Biochemist: The target is a tetratricopeptide repeat protein from Burkholderiales, or possibly one domain of it: MPTHWPAAQAGDHAGALRDAEALTRAHPTRSAGDWFNLGFLLEAAGRLADAEPAFRRALELDPKLDRAWYGLGLTLIRLHRFDDAVVALRRNTELQPMSPYGWYQLARVHMDRHEPDETLRIIRHLKGFEPKVAAQLERETGLQA

The starting binder is an antibody Fv: VH: EVQLVESGGGLVQPGGSLRLSCAASGFTLSDYWMSWVRQAPGKGLEWVSVILYDGSTYYADSVKGRFTISRHNSKNTLYLQMNSLRAEDTAVYYCARRYGGPDVWGQGTTVTVSS VL: DIVMTQSPSFLSASVGDRVTITCRASQGVYEFLAWYQQKPGKAPKLLIYAADILESGVPSRFSGSGSGTEFTLTISSLQPEDFATYYCQQSADSSSYTFGQGTKLEIK

Modelled complex:
């Protein structure tokens, strides 16, 4: 079950965030994963404006890094940039079509955009292979596909 | 009784081809999403390909362009055509019915890609 | 690569016990975490996906929780058929679906 936007977890991330910042500063082109991890920690800390460029740097180094598209999508949702979030989440679903994660978030973003027909299309799609996730979306949105 | 039985695995040289078969009994294969999933020695599961009940197909990036999933509805059989095989394709290959994830599995068939 | 570390590697328990197995990822994997049960000579069986979604046909005594880097599989009341090896697997990195080292659960 996908969770709601996480509350910031103070203290647990402070050391890891400092290490991730130092690592990407010292080795800015070494690893898309390093930039992803920085973005992940920044987003968890609520530093959304800093998280977005970290995820985008990860994607410059590796455009097929599906977890970075997902993280970018979540960050953009929290920044209320729903149009851009749809683009990122679509790329995640293209890279992992059998995964419910990107589909779930995409369906929720379409509700934020007042596009229930798009959400219904995603729910119908999920019914074919993820009926529990489809049912959860129906309960959460009030839509019936 | 609902069953899936894979066959067609074997030893093949790099660059070679194999065709895997998965015979379904106890249900109509075309009513479900059907998938191929593999497990390399000592590793976890990796999805390979899926065919939806409307005939649409999807592939993992690692096999795209080399593998083809198909089915023969009157034979109630799923297929995986594997071309341009590489050492990293060595695995036990399972067919699985997908409904809330893989809910019915075959026993697996072993593919070994080695010189 | 994302390293998945399970704890404990080995667990001895009695029928009826509550069992908890943990999995930690070296980088964030969001909810892209699955739990598998595998018995010798058998296909792995998916129990939990998306960290906490129970697979169809899996008994309700199994549950998953966690997100990000810390995850837990719980068996609320252990049954004789639950003695197996349990694995977590991340799917956040589609180029590598790294696998925990496993937790072997044996009868006490």
């Amino acid at each position: 079950m996908p969770t709601h936007w996480p509350a910031a977890q103070a203290g647990d991330h402070a050391g890891a965030l400092r290490d991730a910042e130092a690592l990407t500063r010292a080795h800015p082109t070494r690893s898309a994963g390093d930039w992803f991890n920085l973005g992940f920690l920044l987003e968890a800390a609520g530093r959304l404006a800093d998280a977005e460029p970290a995820f985008r740097r990860a994607l410059e180094l590796d455009p097929k890094l599906d977890r970075a598209w997902y993280g970018l999508g979540l960050t953009l949702i929290r920044l209320h940039r729903f149009d851009d979030a749809v683009v990122a989440l679509r790329r995640n679903t293209e890279l992992q079509p059998m995964s419910p994660y990107g589909w779930y978030q995409l369906a929720r973003v379409h509700m934020d955009r007042h596009e229930p027909d798009e959400t219904l299309r995603i729910i119908r799609h999920l019914k074919g292979f993820e009926p529990k996730v489809a049912a959860q979306l129906e309960r959460e949105t009030g839509l019936q596909a | 009784e609902v069953q899936l039985v894979e066959s067609g695995g074997g030893l093949v040289q790099p660059g070679g081809s194999l065709r895997l078969s998965c015979a379904a009994s106890g249900f109509t294969l075309s009513d479900y999403w059907m998938s191929w999933v593999r497990q390399a020695p000592g590793k976890g599961l990796e999805w390979v390909s899926v065919i939806l009940y409307d005939g649409s197909t999807y592939y993992a990036d690692s096999v795209k362009g080399r593998f083809t999933i198909s089915r023969h509805n009157s034979k109630n059989t799923l297929y995986l055509q594997m071309n341009s095989l590489r050492a990293e394709d060595t695995a036990v290959y399972y067919c699985a019915r997908r409904y809330g994830g893989p809910d019915v599995w075959g026993q697996g068939t072993t593919v070994t890609v080695s010189s | 690569d994302i390293v998945m570390t399970q704890s404990p590697s080995f667990l001895s328990a009695s029928v009826g016990d509550r069992v908890t197995i943990t999995c930690r990822a070296s980088q964030g994997v969001y909810e892209f975490l699955a739990w598998y049960q595998q018995k010798p000579g058998k296909a792995p069986k998916l129990l939990i996906y998306a960290a906490d979604i129970l697979e169809s046909g899996v008994p309700s005594r199994f549950s998953g929780s966690g997100s990000g880097t810390e995850f837990t599989l719980t068996i609320s009341s252990l049954q004789p058929e639950d003695f197996a090896t349990y694995y977590c697997q991340q799917s956040a990195d589609s180029s590598s679906y790294t696998f925990g080292q496993g937790t072997k659960l044996e009868i006490k």

Where is the site?

Structural biologist: It spans helices bearing F36, F40, R67, Y70 and Y101, the loop from Q96 to S99, and the stretch around F129. Those are target residues; antibody residues take H: or L:, numbered sequentially along each chain. Every structure and outcome we discuss is computed, not measured.

Biochemist: What does L:F32Y do?

Structural biologist: It is predicted to be harmless but no help, so the starting design remains our template, the design we build on. In CDR-L1, L:F32 rests against Y70 and Y101. Tyrosine keeps only Y101, while the pose shifts and the L:A92 backbone gains a hydrogen bond to Q96, perhaps compensating.

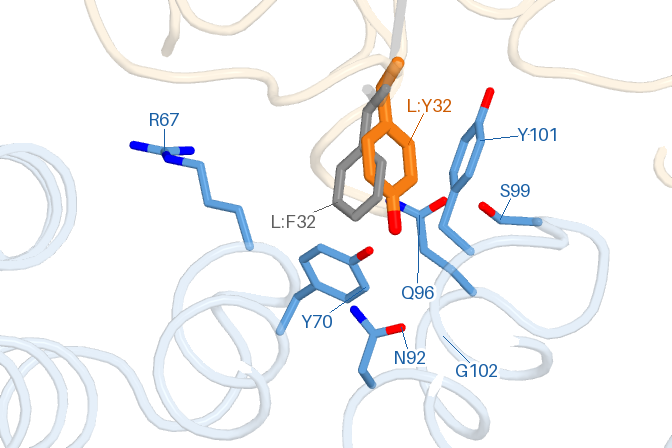
L:F32Y near Y70, Q96 and Y101, with the old side chain gray, the new one orange and target residues blue. In every panel, a dashed line is a polar contact in that particular model; the text goes by what most predictions agree on, which may be fewer bonds.

Biochemist: And L:Y30R, in the same loop?

Structural biologist: Predicted affinity is far lower. L:Y30 lies against F36, F40, Y70, G71 and L74, a largely hydrophobic patch that probably suits a ring better than a charge. The arginine variant cannot be placed reliably, so its contacts are unknown.

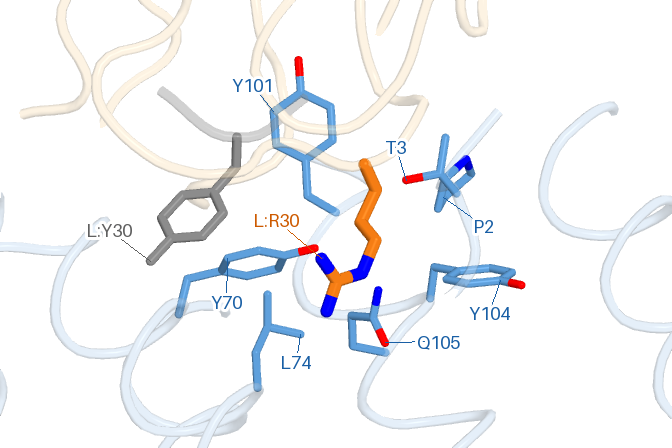
L:Y30R laid onto the earlier pose, near Y70, L74 and Y101.

Biochemist: What about L:F32M?

Structural biologist: The modelled interaction gets stronger, and this becomes the template. Methionine touches Y70 and Y101 as phenylalanine does, while L:Y30 loses G71. A flexible hydrophobic chain may fit those rings better, but the contacts alone don't explain the gain.

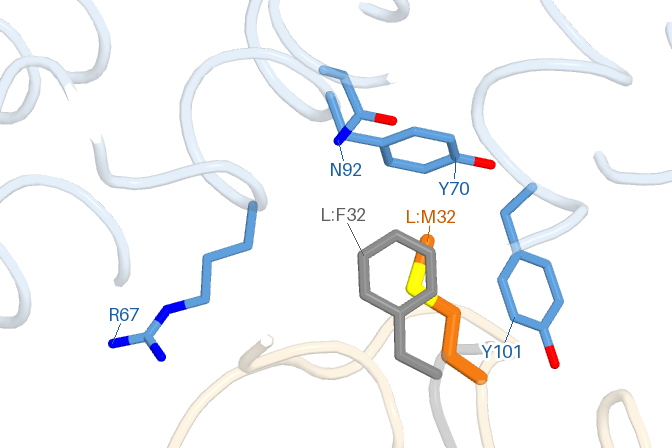
L:F32M with Y70 and Y101.

Biochemist: How does H:D31N fare?

Structural biologist: Predicted affinity is essentially unchanged, and the template stays. This CDR-H1 position seems peripheral: aspartate grazes G128, and asparagine grazes M98. Elsewhere, H:W47 loses M98 and the L:G28 backbone loses a hydrogen bond to N37, without evident cost.

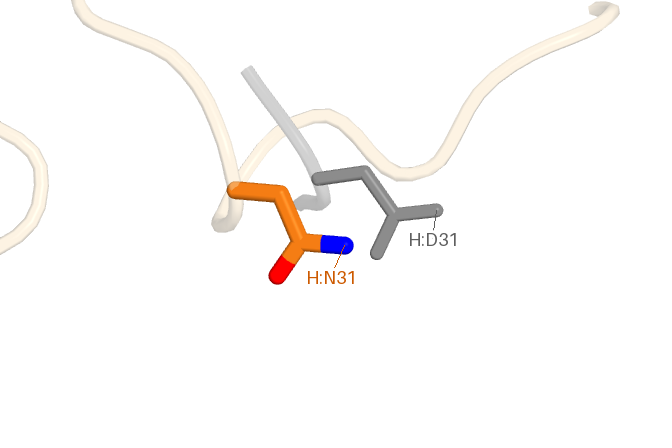
H:D31N, with the old binder laid onto the new pose and no target residue near enough to draw.

Biochemist: And the pair L:E31V/L:A50M?

Structural biologist: It is level with the template by the score and is not kept. Valine gives up the glutamate's contact with W5 and only brushes Y101. In CDR-L2, methionine keeps the alanine's Y101 contact but trades W5 for V133. The gains and losses may cancel.

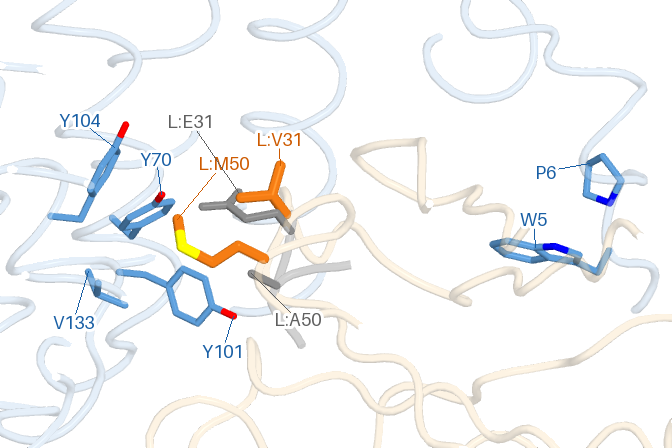
L:E31V/L:A50M with W5, Y101 and V133.

Biochemist: What happens with L:Y30W/L:S91D?

Structural biologist: The pair is predicted to be helpful, and both mutations enter the template. Tryptophan keeps F36, F40, Y70 and L74 and adds W5, R67 and G71. In CDR-L3, aspartate skims Q96 and Y101 as serine does, plus S99. Elsewhere, H:W33 gains P97, H:Y99 gains G128 and L:Q27 gains F36, while L:A50 loses W5 and L:G28 its bond to N37. The larger ring plausibly covers the hydrophobic patch better, but neither mutation is tested alone.

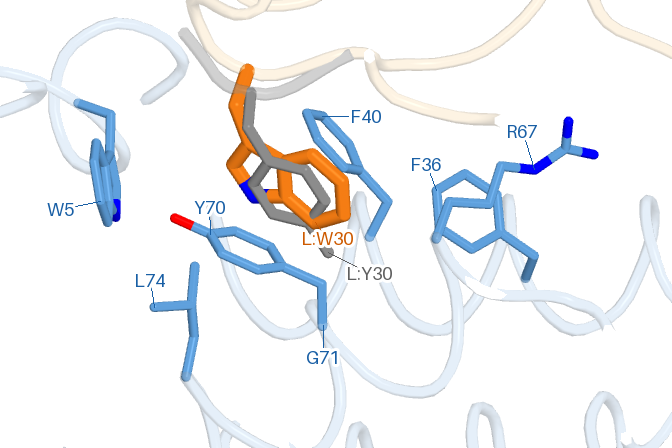
L:Y30W with W5, F36, F40, R67, Y70, G71 and L74.

Biochemist: What does H:Y99K do in CDR-H3?

Structural biologist: The modelled interaction gets weaker. Tyrosine lies against G128 and P131, whereas lysine forms a salt bridge with E130 and a hydrogen bond to the F129 backbone. However, the pose shifts, and H:W33 leaves P97, M98 and F129 for D66 and Q96. The new polar bonds apparently don't repay the lost hydrophobic packing.

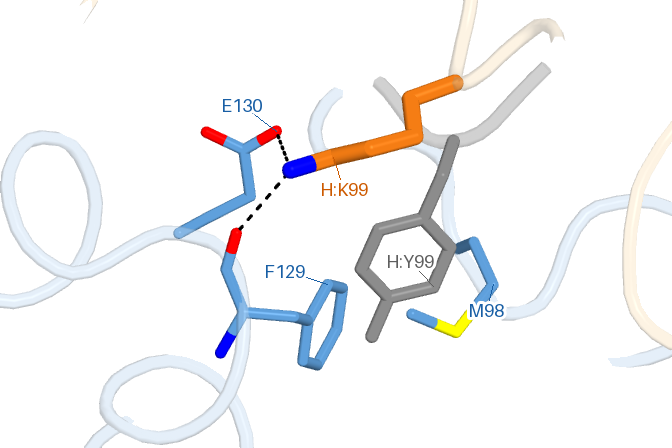
H:Y99K with M98, F129 and E130, the old binder laid onto the new pose.

Biochemist: And next door, H:G100P?

Structural biologist: That is predicted to be very harmful. Glycine makes a backbone-to-backbone hydrogen bond with F129. Proline loses it and instead touches the target's P100 and E130, while H:R98 loses M98 and H:Y99 loses G128. Proline has no amide hydrogen and restricts the backbone, and either property could disrupt this loop's fit.

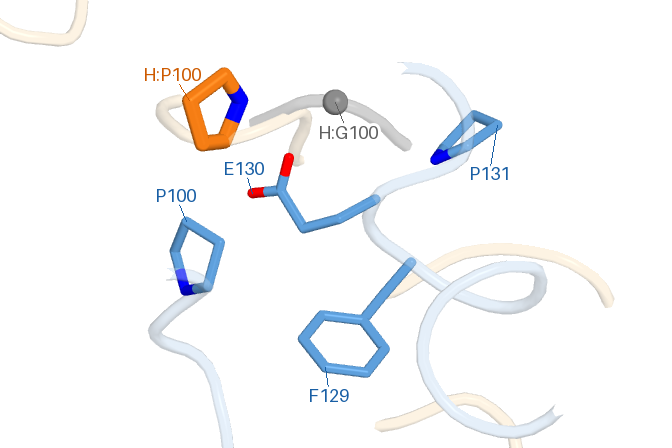
H:G100P with the target's P100, F129, E130 and P131.

Biochemist: What about the combination H:G100P/L:D52S?

Structural biologist: It is also far inferior to the template by the score. The F129 bond is again missing, and proline meets the target's P100 and Y101 in a shifted pose where H:W33 loses P97 and F129. In CDR-L2, aspartate grazes the target's H4, while serine has no consistent partner. The second mutation offers no evident rescue.

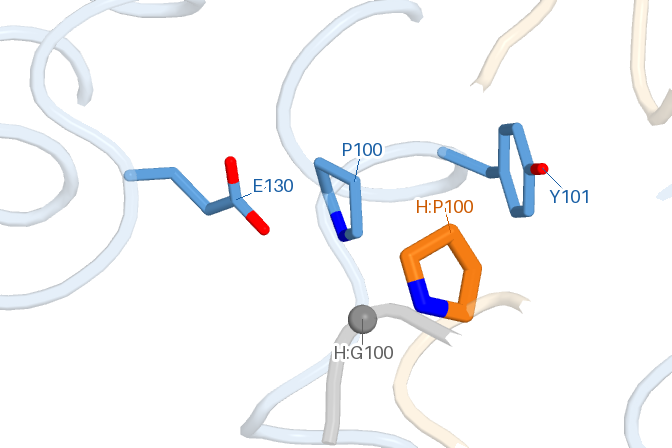
H:G100P with the target's P100, Y101 and E130, the old binder laid onto the new pose.

Biochemist: How does L:S94L turn out?

Structural biologist: Predicted affinity is much lower. This CDR-L3 serine hydrogen-bonds to D66 through both backbone and side chain, bonds to the backbone of the target's L95, and touches Q96. Leucine instead meets the target's L65 and R67, the pose moves, and H:W33 loses P97, M98 and F129. The spot seems to need a small polar group.

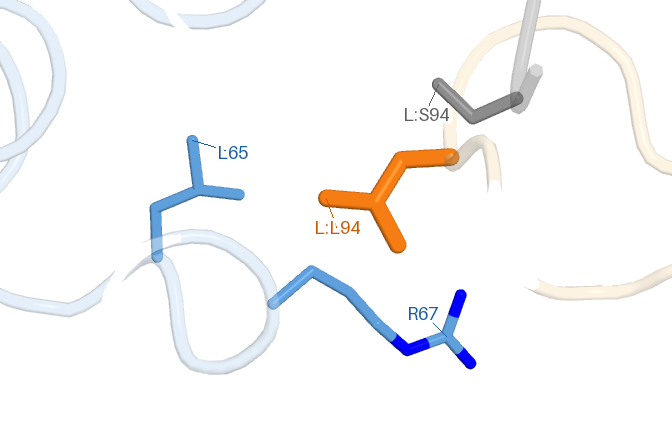
L:S94L with the target's L65 and R67, the old binder laid onto the new pose.

Biochemist: And L:M32D?

Structural biologist: The modelled interaction gets much weaker. Aspartate keeps Y101 but loses Y70. Despite some new contacts elsewhere, L:W30 loses W5, and L:Q27 loses N37 and its bond to G33. Tyrosine here also loses Y70, yet harmlessly, so the likelier problem is a short, charged group against an aromatic surface.

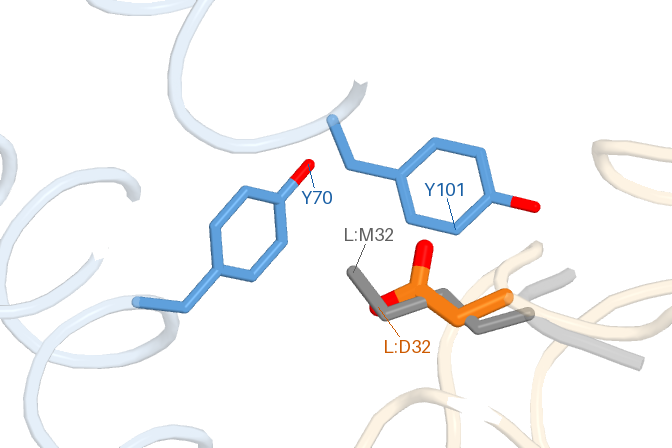
L:M32D with Y70 and Y101.

Biochemist: What comes of L:G28V?

Structural biologist: It is predicted to be harmful. This CDR-L1 glycine only brushes F36, N37 and F40. Valine settles against F40, but neighbouring L:Q27 loses F36 and its bond to the G33 backbone, and H:R98 loses M98. The branched side chain may nudge the loop out of place.

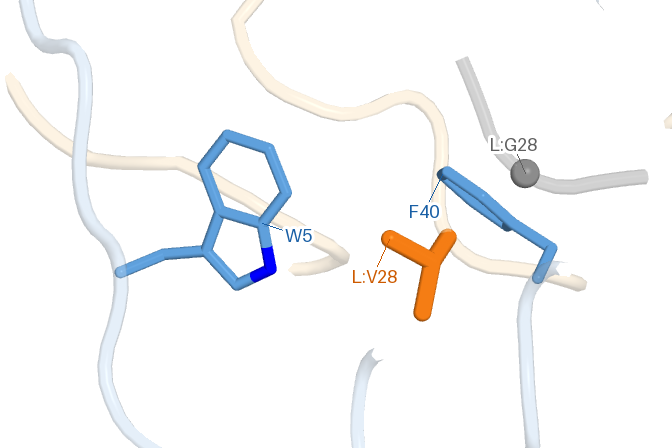
L:G28V with W5 and F40.

Biochemist: And the framework mutation L:Y49V?

Structural biologist: Predicted affinity is higher, making this variant the template. Tyrosine scarcely reaches K132, and valine has no persistent target contact, so the contacts leave the improvement unexplained.

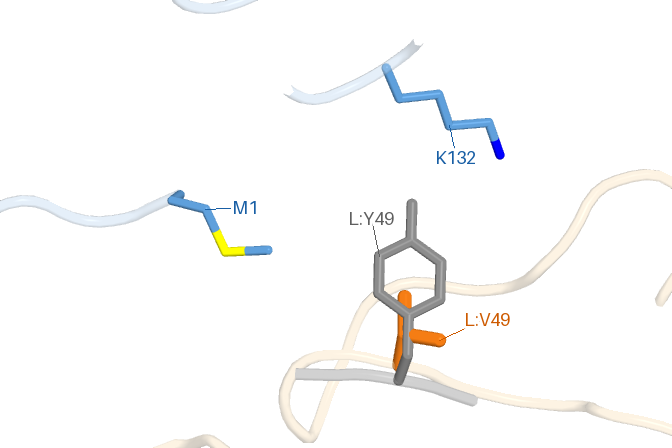
L:Y49V with M1 and K132.

Biochemist: What about L:G28S/L:W30Y?

Structural biologist: This variant is inferior by the score. Serine sits against F36 and F40, which glycine only skims, while L:Q27 loses F36 and N37. Tyrosine keeps F36, F40, Y70 and L74 but lacks tryptophan's contacts with W5, R67 and G71. Either crowding in the loop or the smaller ring could be responsible.

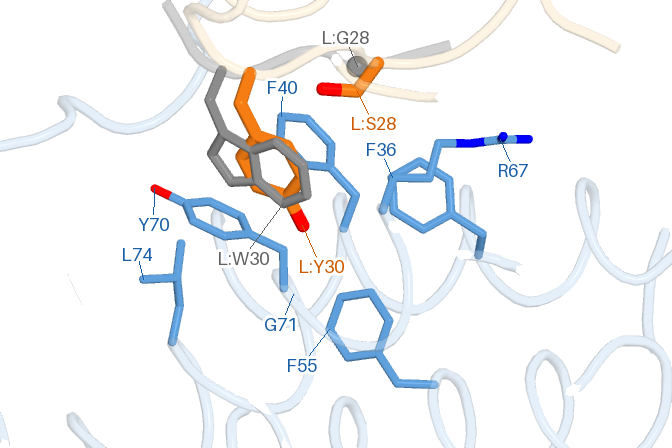
L:G28S/L:W30Y with F36, F40, R67, Y70 and L74.

Biochemist: Which design is best overall?

Structural biologist: The one carrying L:Y30W/L:F32M/L:Y49V/L:S91D. Its predicted affinity is far higher than the starting design's, and its interface is modelled with confidence. Its sequence is: VH: EVQLVESGGGLVQPGGSLRLSCAASGFTLSDYWMSWVRQAPGKGLEWVSVILYDGSTYYADSVKGRFTISRHNSKNTLYLQMNSLRAEDTAVYYCARRYGGPDVWGQGTTVTVSS VL: DIVMTQSPSFLSASVGDRVTITCRASQGVWEMLAWYQQKPGKAPKLLIVAADILESGVPSRFSGSGSGTEFTLTISSLQPEDFATYYCQQDADSSSYTFGQGTKLEIK

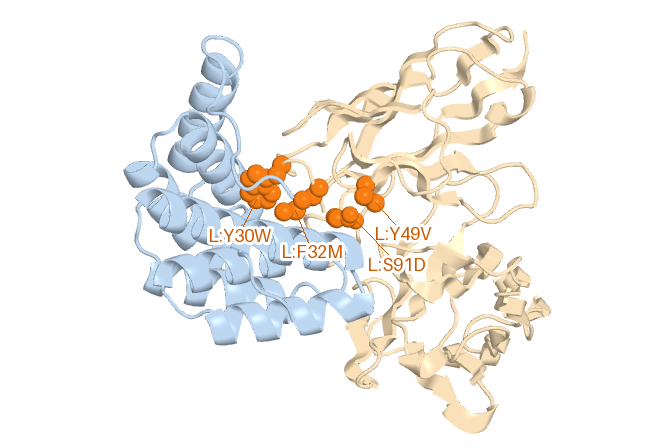
The whole final complex, with the target pale blue, the binder pale orange and side chains that differ from the start as orange spheres.

Biochemist: So what does this target want from a binder?

Structural biologist: The predictions favor a large aromatic, as in L:W30, on the patch around F36, F40 and Y70, and an uncharged, hydrophobic L:M32 against Y70 and Y101. They favor small, polar L:S94 bonding to D66, and H:G100 pairing with the F129 backbone beside aromatic H:Y99. H:W33 covers P97, M98 and F129, packing that several inferior variants disturb. L:V49 is preferred to tyrosine for unclear reasons, and L:D91 bonds to Q96 through its backbone in the final model, though its own contribution is unknown.

They disfavor arginine in place of L:W30, aspartate for L:M32, lysine for H:Y99, proline for H:G100, and added bulk at L:G28 or L:S94. On this surface, a new local contact seems a poor trade when it displaces the packing and hydrogen bonds around it.